A protein surface that mixes exposed hydrocarbon with charges of both signs sets a binder the problem of covering the one while accommodating the other. The site on this helix-turn-helix domain-containing protein from Mycobacteriaceae was such a surface, with leucines lying among acidic residues, arginines and the open backbone of a loop. The binder was a nanobody (VHH) of 113 residues. All structures were modelled and all effects on binding were predicted from them, not measured.

Target sequence: MTPVSDPSAIDLARRLGSLLAALRQERKLTQEQVAEAAGISRNHLQLLESGLSNRSGAPANPRLSTLIALAQVLGTDVPTVVRSVFNAADSHVPERLEPTIAVWSKELFSQ

Starting nanobody: DVQLVESGGGLVQPGGSLRLSCAASESLFRFFIMAWYRQGPGEQRELVAVITGDGGTEYADSVKGRFTISRDNAKNMVYLLMSNLRPEDTAVYYCNRINGGPWGQGTQVTVSS

Folding the sequences together gives this model.
């Protein structure tokens, strides 16, 4: 960790976990419901929401595929989540991230 | 609980325009993908347009080029600007989160000569 303005891995993991839990709660879904729909174990989601990758206390570092699955279940998108996790006041994140909506939209509109 | 209030519908002639509004009452609105759906007489509800929290959009082929979805995260609003309306656009229009919960009452759009 070199710059003072960059959050630590522990801080990022806790922000991500807190945001995922808040989104789940806003949708009135249980950890079991979200985990099953996202294809992960309930214990994995519980750790992730607590900012952890394991019970030994290592910070969460979920795969991109896990984040995508969770975002779909929670009705959000990975760029929006990631921007919030990194950005207490950060204007340096590129606004023009490739949106994942193009992939989702084909599935959404085909149904 | 999320509450969704659609408005702005009405009777319009073919080729006309309308702007629909959706007021959402949730505190995490800016994170949720929002969508407009419509349900025509005797039809199933279908997805019309989606917008991500940061403004990315996609449309059903049947409305692409004629409809524009937008949002105002400061006001918790979603909009649908409908142009060059056709009789087949006649439907009740609803907004909701993608994979969302209860539906609002919707707003009726009727396009007739």
């Amino acid at each position: 960790m070199t710059p003072v303005s960059d959050p630590s891995a522990i801080d990022l993991a806790r922000r991500l976990g807190s945001l995922l839990a808040a989104l789940r709660q806003e949708r009135k879904l249980t950890q079991e419901q979200v985990a099953e729909a996202a294809g992960i174990s309930r214990n994995h989601l519980q750790l992730l929401e607590s900012g952890l990758s394991n019970r030994s206390g290592a910070p969460a570092n979920p795969r991109l595929s896990t984040l995508i699955a969770l975002a779909q279940v929670l009705g959000t998108d990975v760029p929006t989540v990631v921007r919030s996790v990194f950005n207490a006041a950060d204007s340096h994140v590129p606004e023009r991230l490739e949106p994942t909506i193009a992939v989702w939209s084909k599935e959404l509109f085909s149904q | 609980d999320v509450q969704l209030v659609e408005s702005g519908g009405g009777l319009v002639q073919p080729g006309g325009s309308l702007r629909l509004s959706c007021a959402a009452s949730e505190s995490l609105f800016r994170f949720f993908i929002m969508a407009w759906y419509r349900q025509g007489p005797g039809e199933q509800r279908e997805l019309v347009a989606v917008i991500t929290g940061d403004g990315g959009t996609e449309y059903a082929d049947s409305v692409k080029g004629r409809f524009t979805i937008s949002r105002d995260n400061a006001k918790n609003m979603v909009y649908l600007l409908m142009s060059n309306l056709r009789p087949e656009d006649t439907a009740v229009y609803y907004c909701n989160r993608i994979n969302g919960g209860p539906w609002g009452q919707g707003t009726q759009v009727t396009v007739s000569s």

Residues were numbered sequentially along each chain, not by an antibody scheme. At the start, binder L28, F31 and F32 in CDR1 covered a patch around target L23, while I33 paired with the backbone of target G75. CDR2 lay beside target D77, and CDR3 reached target R27. Each variant was made from the current lead, the best design up to that point.

When introduced into the starting nanobody, F31W impaired predicted binding. In CDR1, F31 had rested against target L19, L23, T80 and S84, with a backbone hydrogen bond to T76. Tryptophan kept all of these and added a hydrogen bond to S84, so the contacts did not explain the loss. The larger ring may have been harder to accommodate.

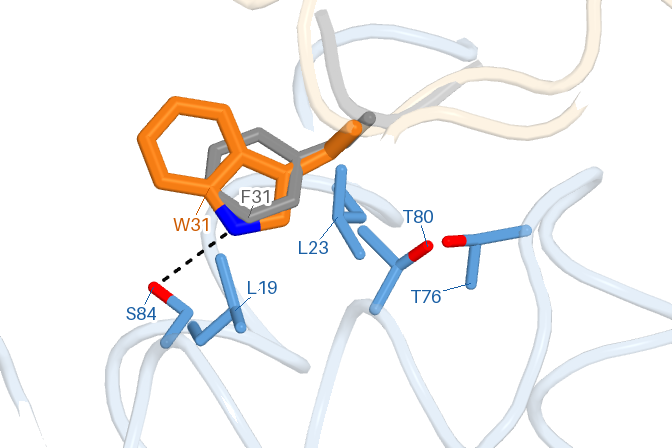
F31W, with the old side chain in gray, the new one in orange, and target L19, L23, T76, T80 and S84 in blue. In every panel, a dashed line is a polar contact in that particular model; the text counts only contacts that most of the models share.

There was reason to expect that G53D, in CDR2, made binding far weaker. The glycine had only grazed target D77 and T80, and the variant could not be placed on the target with confidence. Plausibly, a carboxylate was repelled by D77, or the loop needed the small size and flexibility of glycine.

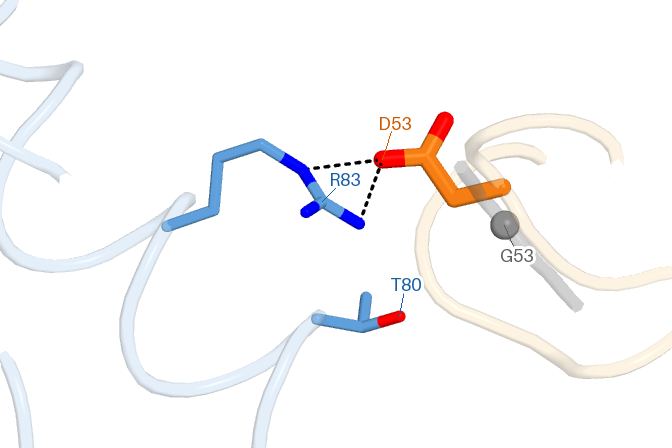
G53D beside target T80 and R83.

For the V50I variant, also in CDR2, the computed result was parity with the current lead. Valine had touched target I101 and F109, whereas isoleucine found no consistent partner, and binder E58 lost its contact with I101. These contacts near the target's C-terminus therefore seemed to contribute little. The substitution was not kept.

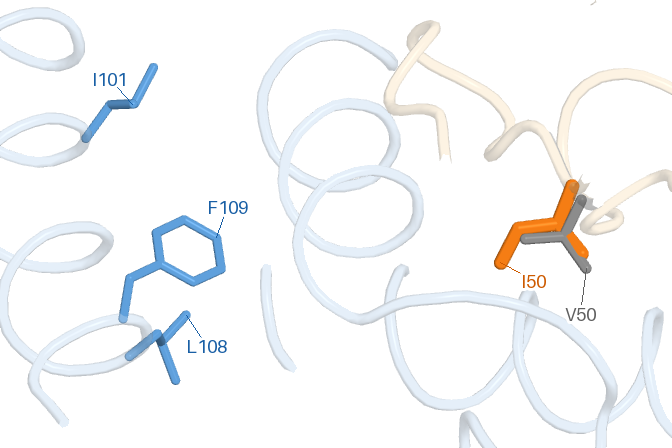
V50I with target I101, L108 and F109.

Introduced together, F31L/D54G/I98L had essentially no effect on predicted binding and were set aside. Binder L31 kept target L23 and the backbone bond to T76 but gave up L19, T80 and S84. Glycine at CDR2 position 54 removed a negative charge near target D77, and L98 in CDR3 reached target W104 as well as L108. Gains and losses may have cancelled, but they could not be separated.

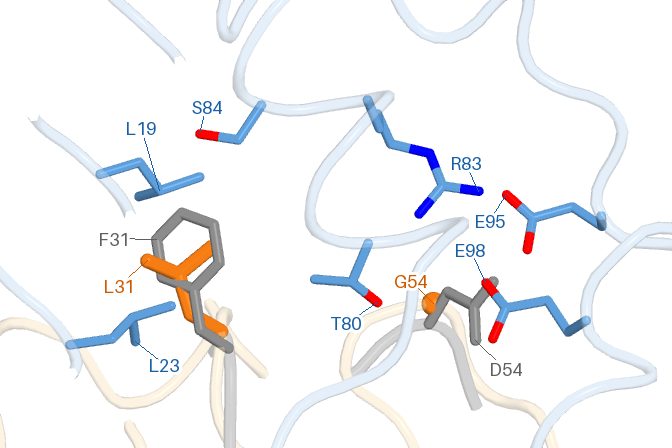
F31L and D54G with target L19, L23, T80, R83, S84, E95 and E98.

L28I was expected to make binding neither stronger nor weaker, and leucine stayed. Either isomer lay against target A22, L23 and E26, suggesting that this CDR1 position tolerated a change in branching. Elsewhere, hydrogen bonds appeared from binder G53, D54 and R97 to target D77, T80 and E26, respectively, while binder F31 lost target L23, all without net benefit.

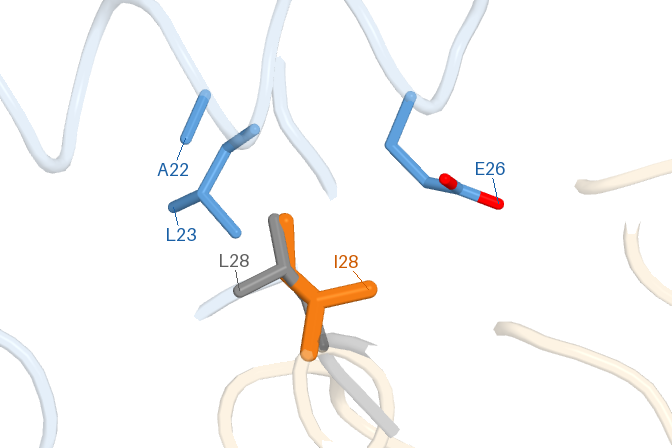
L28I with target A22, L23 and E26.

Binding was computed for the G56S variant, and it came out level with the current lead. Neither glycine nor serine at this CDR2 position made a lasting contact, so the added hydroxyl apparently had nothing on the target to engage. The starting design remained the current lead.

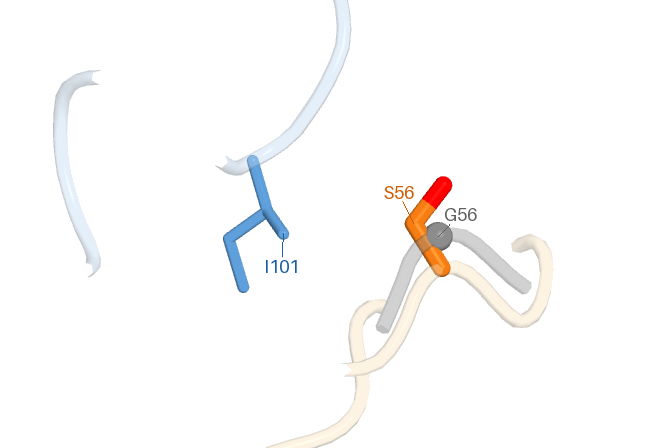
G56S with target I101.

When placed in CDR3, I98E improved predicted binding, and this variant became the current lead. Isoleucine had leaned on target L108, but glutamate had no stable partner. Binder I33 also lost target W104, and framework L47 lost target L108 and F109. The contacts thus did not account for the gain, although they again suggested that the target's C-terminal segment was dispensable.

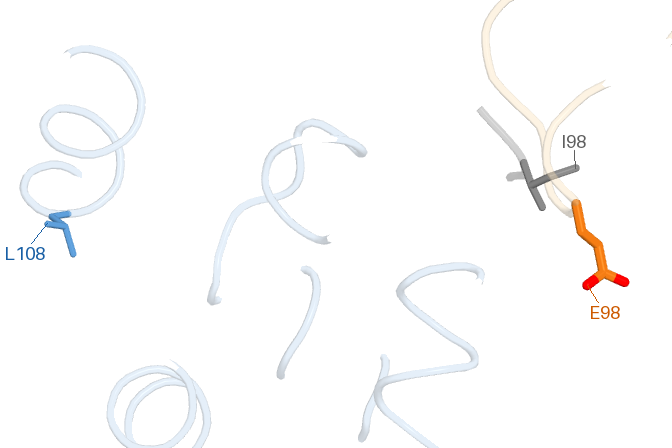
I98E with target L108.

There was reason to expect weaker binding from L28N. In the current lead, leucine had covered target A22, L23, E26 and H92. Asparagine retained L23 and formed a hydrogen bond to target E26 as the nanobody shifted. Since isoleucine had been tolerated here, the likely cost was the loss of nonpolar surface, for which a small amide was poor compensation.

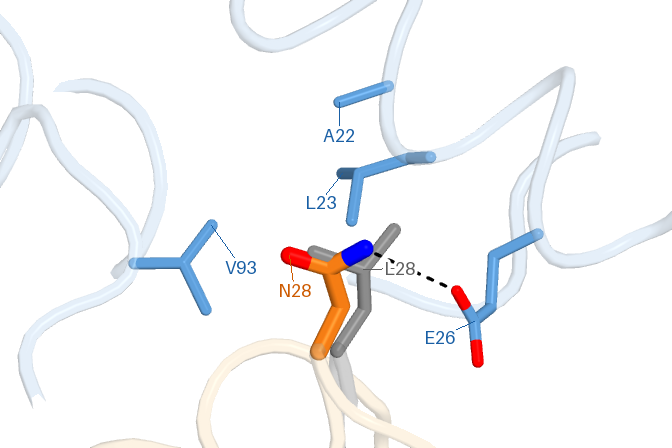
L28N with target A22, L23, E26 and V93, the old binder superimposed on the new pose.

For the I33S variant, the predicted result was a loss relative to the current lead. The main-chain hydrogen bond from this CDR1 residue to target G75 survived, but the packing against target G75 and T76 disappeared. The isoleucine side chain probably added close fit around the bond and sheltered it from water, as a short polar serine could not.

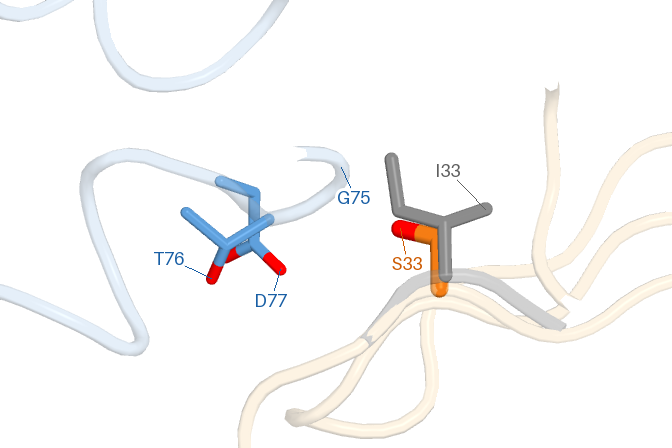
I33S with target G75, T76 and D77.

When introduced into the current lead, F31Y left predicted binding about the same and was not adopted. Tyrosine preserved the contacts of phenylalanine and added hydrogen bonds to target S84 and the backbone of D90. A hydroxyl must give up bonds to water to make such interactions, which may be why they brought no advantage.

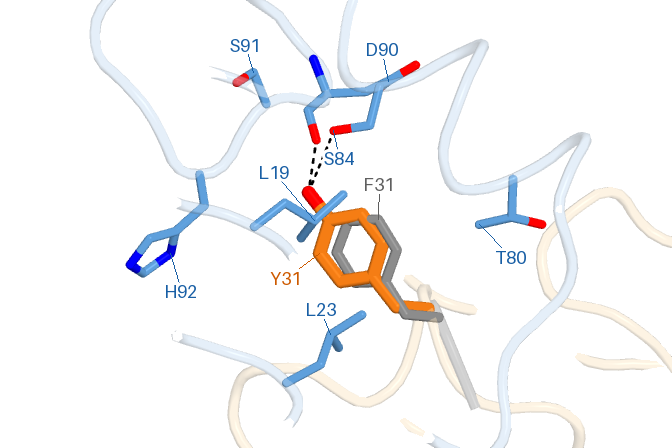
F31Y with target L19, L23, T80, S84, D90, S91 and H92.

D54L was expected to strengthen binding, and it joined I98E in the current lead. Aspartate had made a backbone hydrogen bond to target T80 but held its charge close to target D77. In an adjusted pose, leucine lay against target P79, T80 and R83, whose ring, methyl group and methylene chain all offered nonpolar surface. Relief of repulsion and new packing probably both helped, since removing the charge with glycine, albeit among other substitutions, had brought no gain.

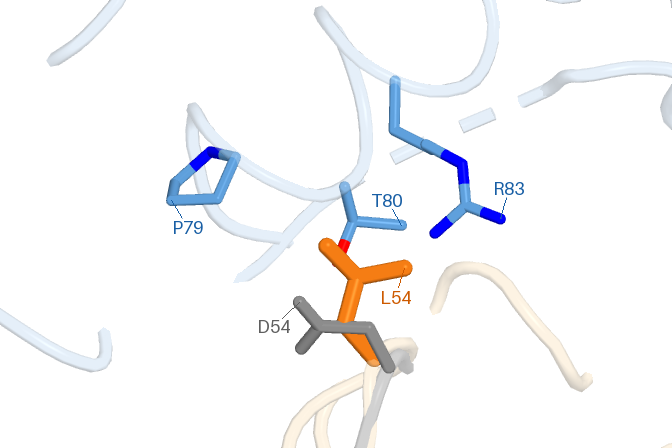
D54L with target P79, T80 and R83, the old binder superimposed on the new pose.

The computed result for F31E was parity with the current lead, which kept its phenylalanine. The nanobody moved, yet glutamate still touched target L19 and L23, held the backbone bond to T76 and formed a hydrogen bond to S84. Its methylene groups and polar tip may together have replaced what the ring supplied, so aromaticity did not appear essential here.

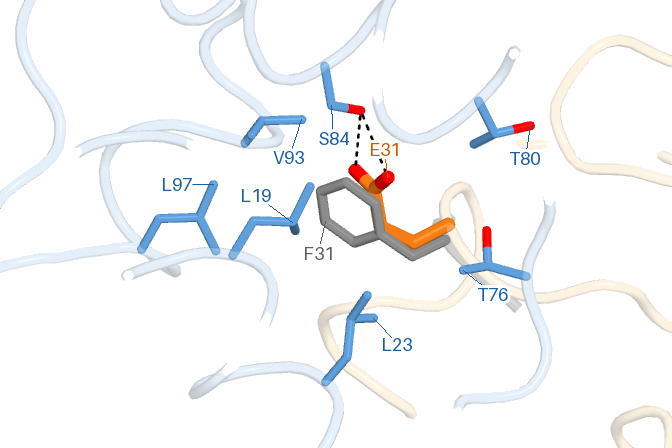
F31E with target L19, L23, T76, T80, S84, V93 and L97.

Introduced as a set, I33R/E98I/N99G impaired predicted binding. In a shifted pose, binder R33 kept the main-chain bond to target G75 and added a hydrogen bond to the backbone of T76. In CDR3, G99 preserved the backbone bond to target R27, and I98 only brushed R27 and G75. Undoing the favorable I98E was a plausible contributor, but the loss could not be assigned to any one substitution.

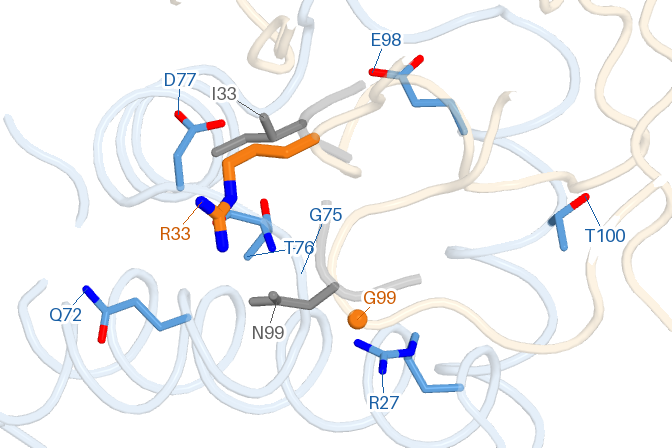
I33R and N99G with target R27, Q72, G75, T76, D77, E98 and T100.

There was reason to expect that E26G/G56R/T57A made binding stronger, and all three substitutions were carried forward. Binder E26 in CDR1 had sat near the target's own E26, and glycine removed this pairing of negative charges. The pose changed, but CDR2 positions 56 and 57 had no persistent target contact before or after. Reduced repulsion was the most evident explanation, although E26G was not tested alone.

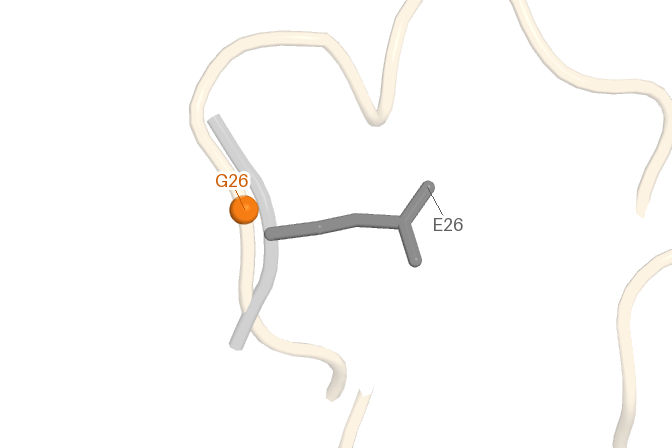
E26G, with the old binder superimposed on the new pose and no target residue near enough to draw.

For the R30I/F31L/G53Y variant, the predicted result was a large loss relative to the current lead. Binder R30 had skimmed target T80 and D90, G53 had skimmed D77 and T80, and F31 had occupied its patch around target L19 and L23. No reliable pose emerged for the variant. The resemblance to G53D suggested that position 53 had little tolerance for a side chain, though the CDR1 substitutions could also have contributed.

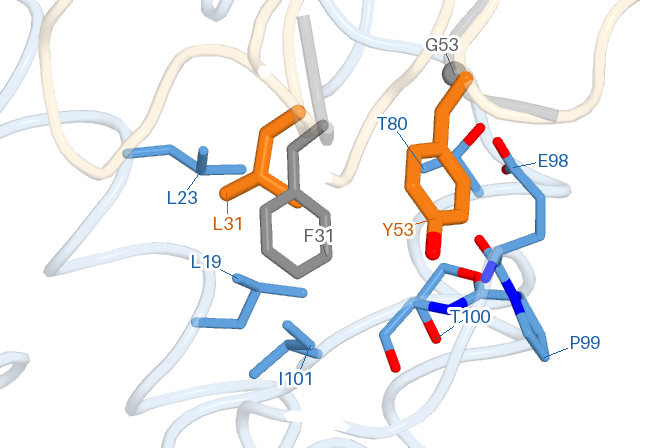
F31L and G53Y with target L19, L23, T80, E98, P99, T100 and I101, the variant superimposed on the earlier design's pose.

When introduced into CDR2, T52V severely impaired predicted binding. Threonine and valine both rested against target D77, so the contacts offered no explanation. The two are nearly the same shape and differ by a hydroxyl in place of a methyl group. That hydroxyl may have suited the neighboring carboxylate or supported the conformation of the loop.

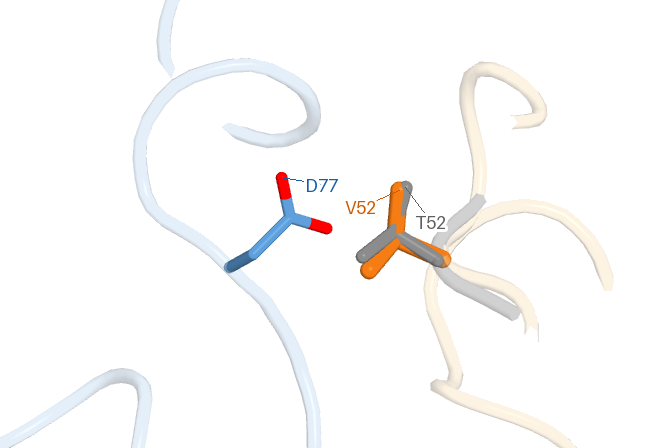
T52V with target D77.

G26E/F31L/L54D was expected to make binding far weaker. It put acidic side chains back beside target E26 and D77 and removed the leucine that had covered target P79, T80 and R83. Binder L31 also fell short of T80 and S84. In the altered pose, binder R56 gained a salt bridge to target D77 and contact with P79, evidently too little to compensate. The result agreed with the earlier gains without isolating any substitution.

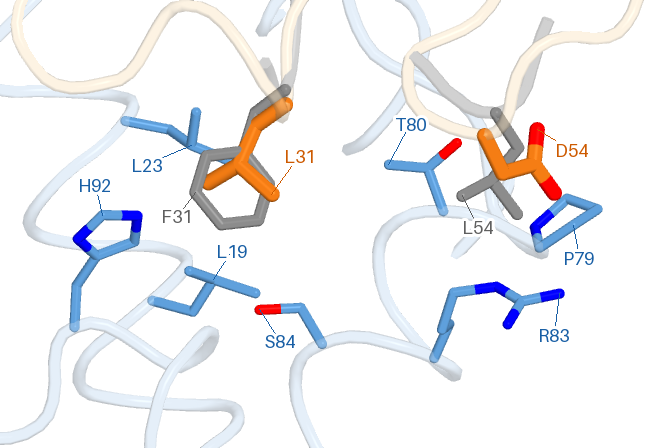
F31L and L54D with target L19, L23, P79, T80, R83, S84 and H92.

Binding was computed for the R30V variant, and it fell far below that of the current lead. This CDR1 arginine had made only glancing contact with target T80 and D90, and valine retained a light touch on T80. The nanobody shifted, bringing binder E58 against target K106. Such slight contacts did not explain so large a loss, though longer-range attraction between arginine and target D90 may have helped orient the binder.

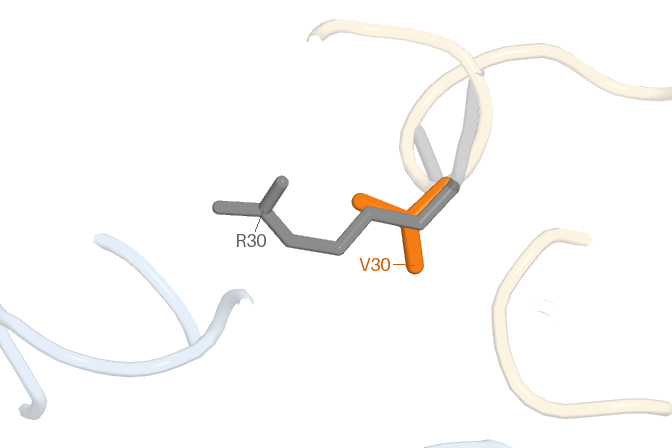
R30V, with the old binder superimposed on the new pose and no target residue within drawing distance.

When introduced into CDR1, F32L impaired predicted binding. Phenylalanine had spread across target L23, E26 and R27, whereas leucine scarcely reached L23, L74 and G75. Neighboring binder F31 also lost target L23 and S84, and a new salt bridge from binder R97 to target E26 did not make up the difference. The ring appeared both to fill its own site and to help position F31.

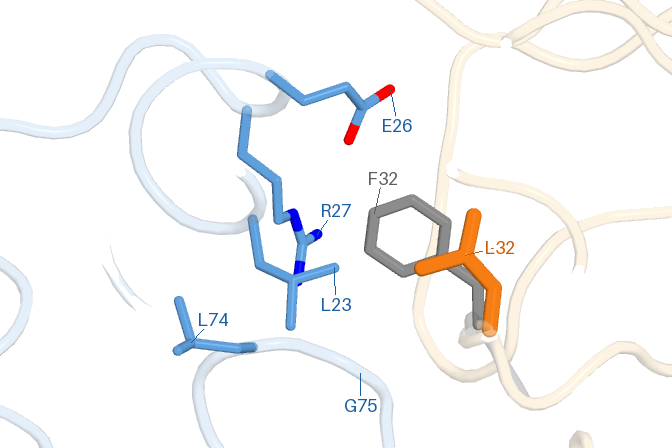
F32L with target L23, E26, R27, L74 and G75.

The best design overall carried E26G/D54L/G56R/T57A/I98E, and its predicted binding was far better than that of the starting nanobody, with a confidently modelled interface.

Final nanobody: DVQLVESGGGLVQPGGSLRLSCAASGSLFRFFIMAWYRQGPGEQRELVAVITGLGRAEYADSVKGRFTISRDNAKNMVYLLMSNLRPEDTAVYYCNRENGGPWGQGTQVTVSS

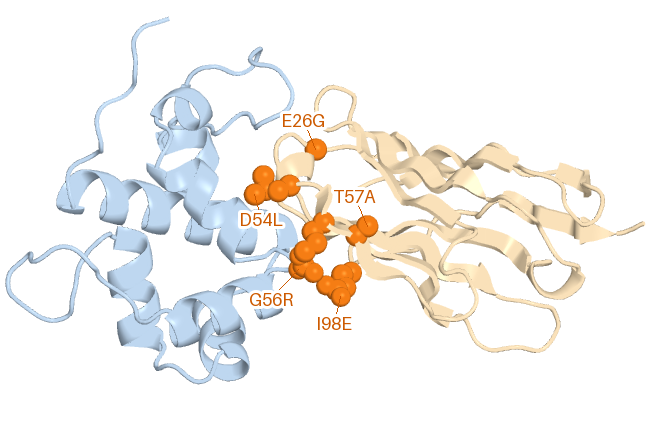
The whole final complex, with the target in pale blue, the binder in pale orange, and side chains that differ from the start as orange spheres.

Against this target, the predictions favored nonpolar packing supported by backbone hydrogen bonds, which ran from binder positions 31, 33 and 99 to target T76, G75 and R27. CDR1 carried much of the interface and did best with leucine or isoleucine at 28, phenylalanine at 32 and isoleucine at 33. Position 31 was more permissive, accepting phenylalanine, tyrosine or glutamate but faring worse with tryptophan. In CDR2, the preference was for leucine at 54, against target P79, T80 and R83. Binder R30, T52 and G53 were best left alone despite their modest contacts, and glutamate was preferred to isoleucine at 98 for reasons the contacts did not reveal.

The predictions disfavored acidic side chains beside target D77 and probably beside target E26, as well as small polar residues at binder positions 28 and 33. They gave little reason to pursue the target's C-terminal segment, or to add hydrogen bonds and salt bridges at the expense of close nonpolar fit.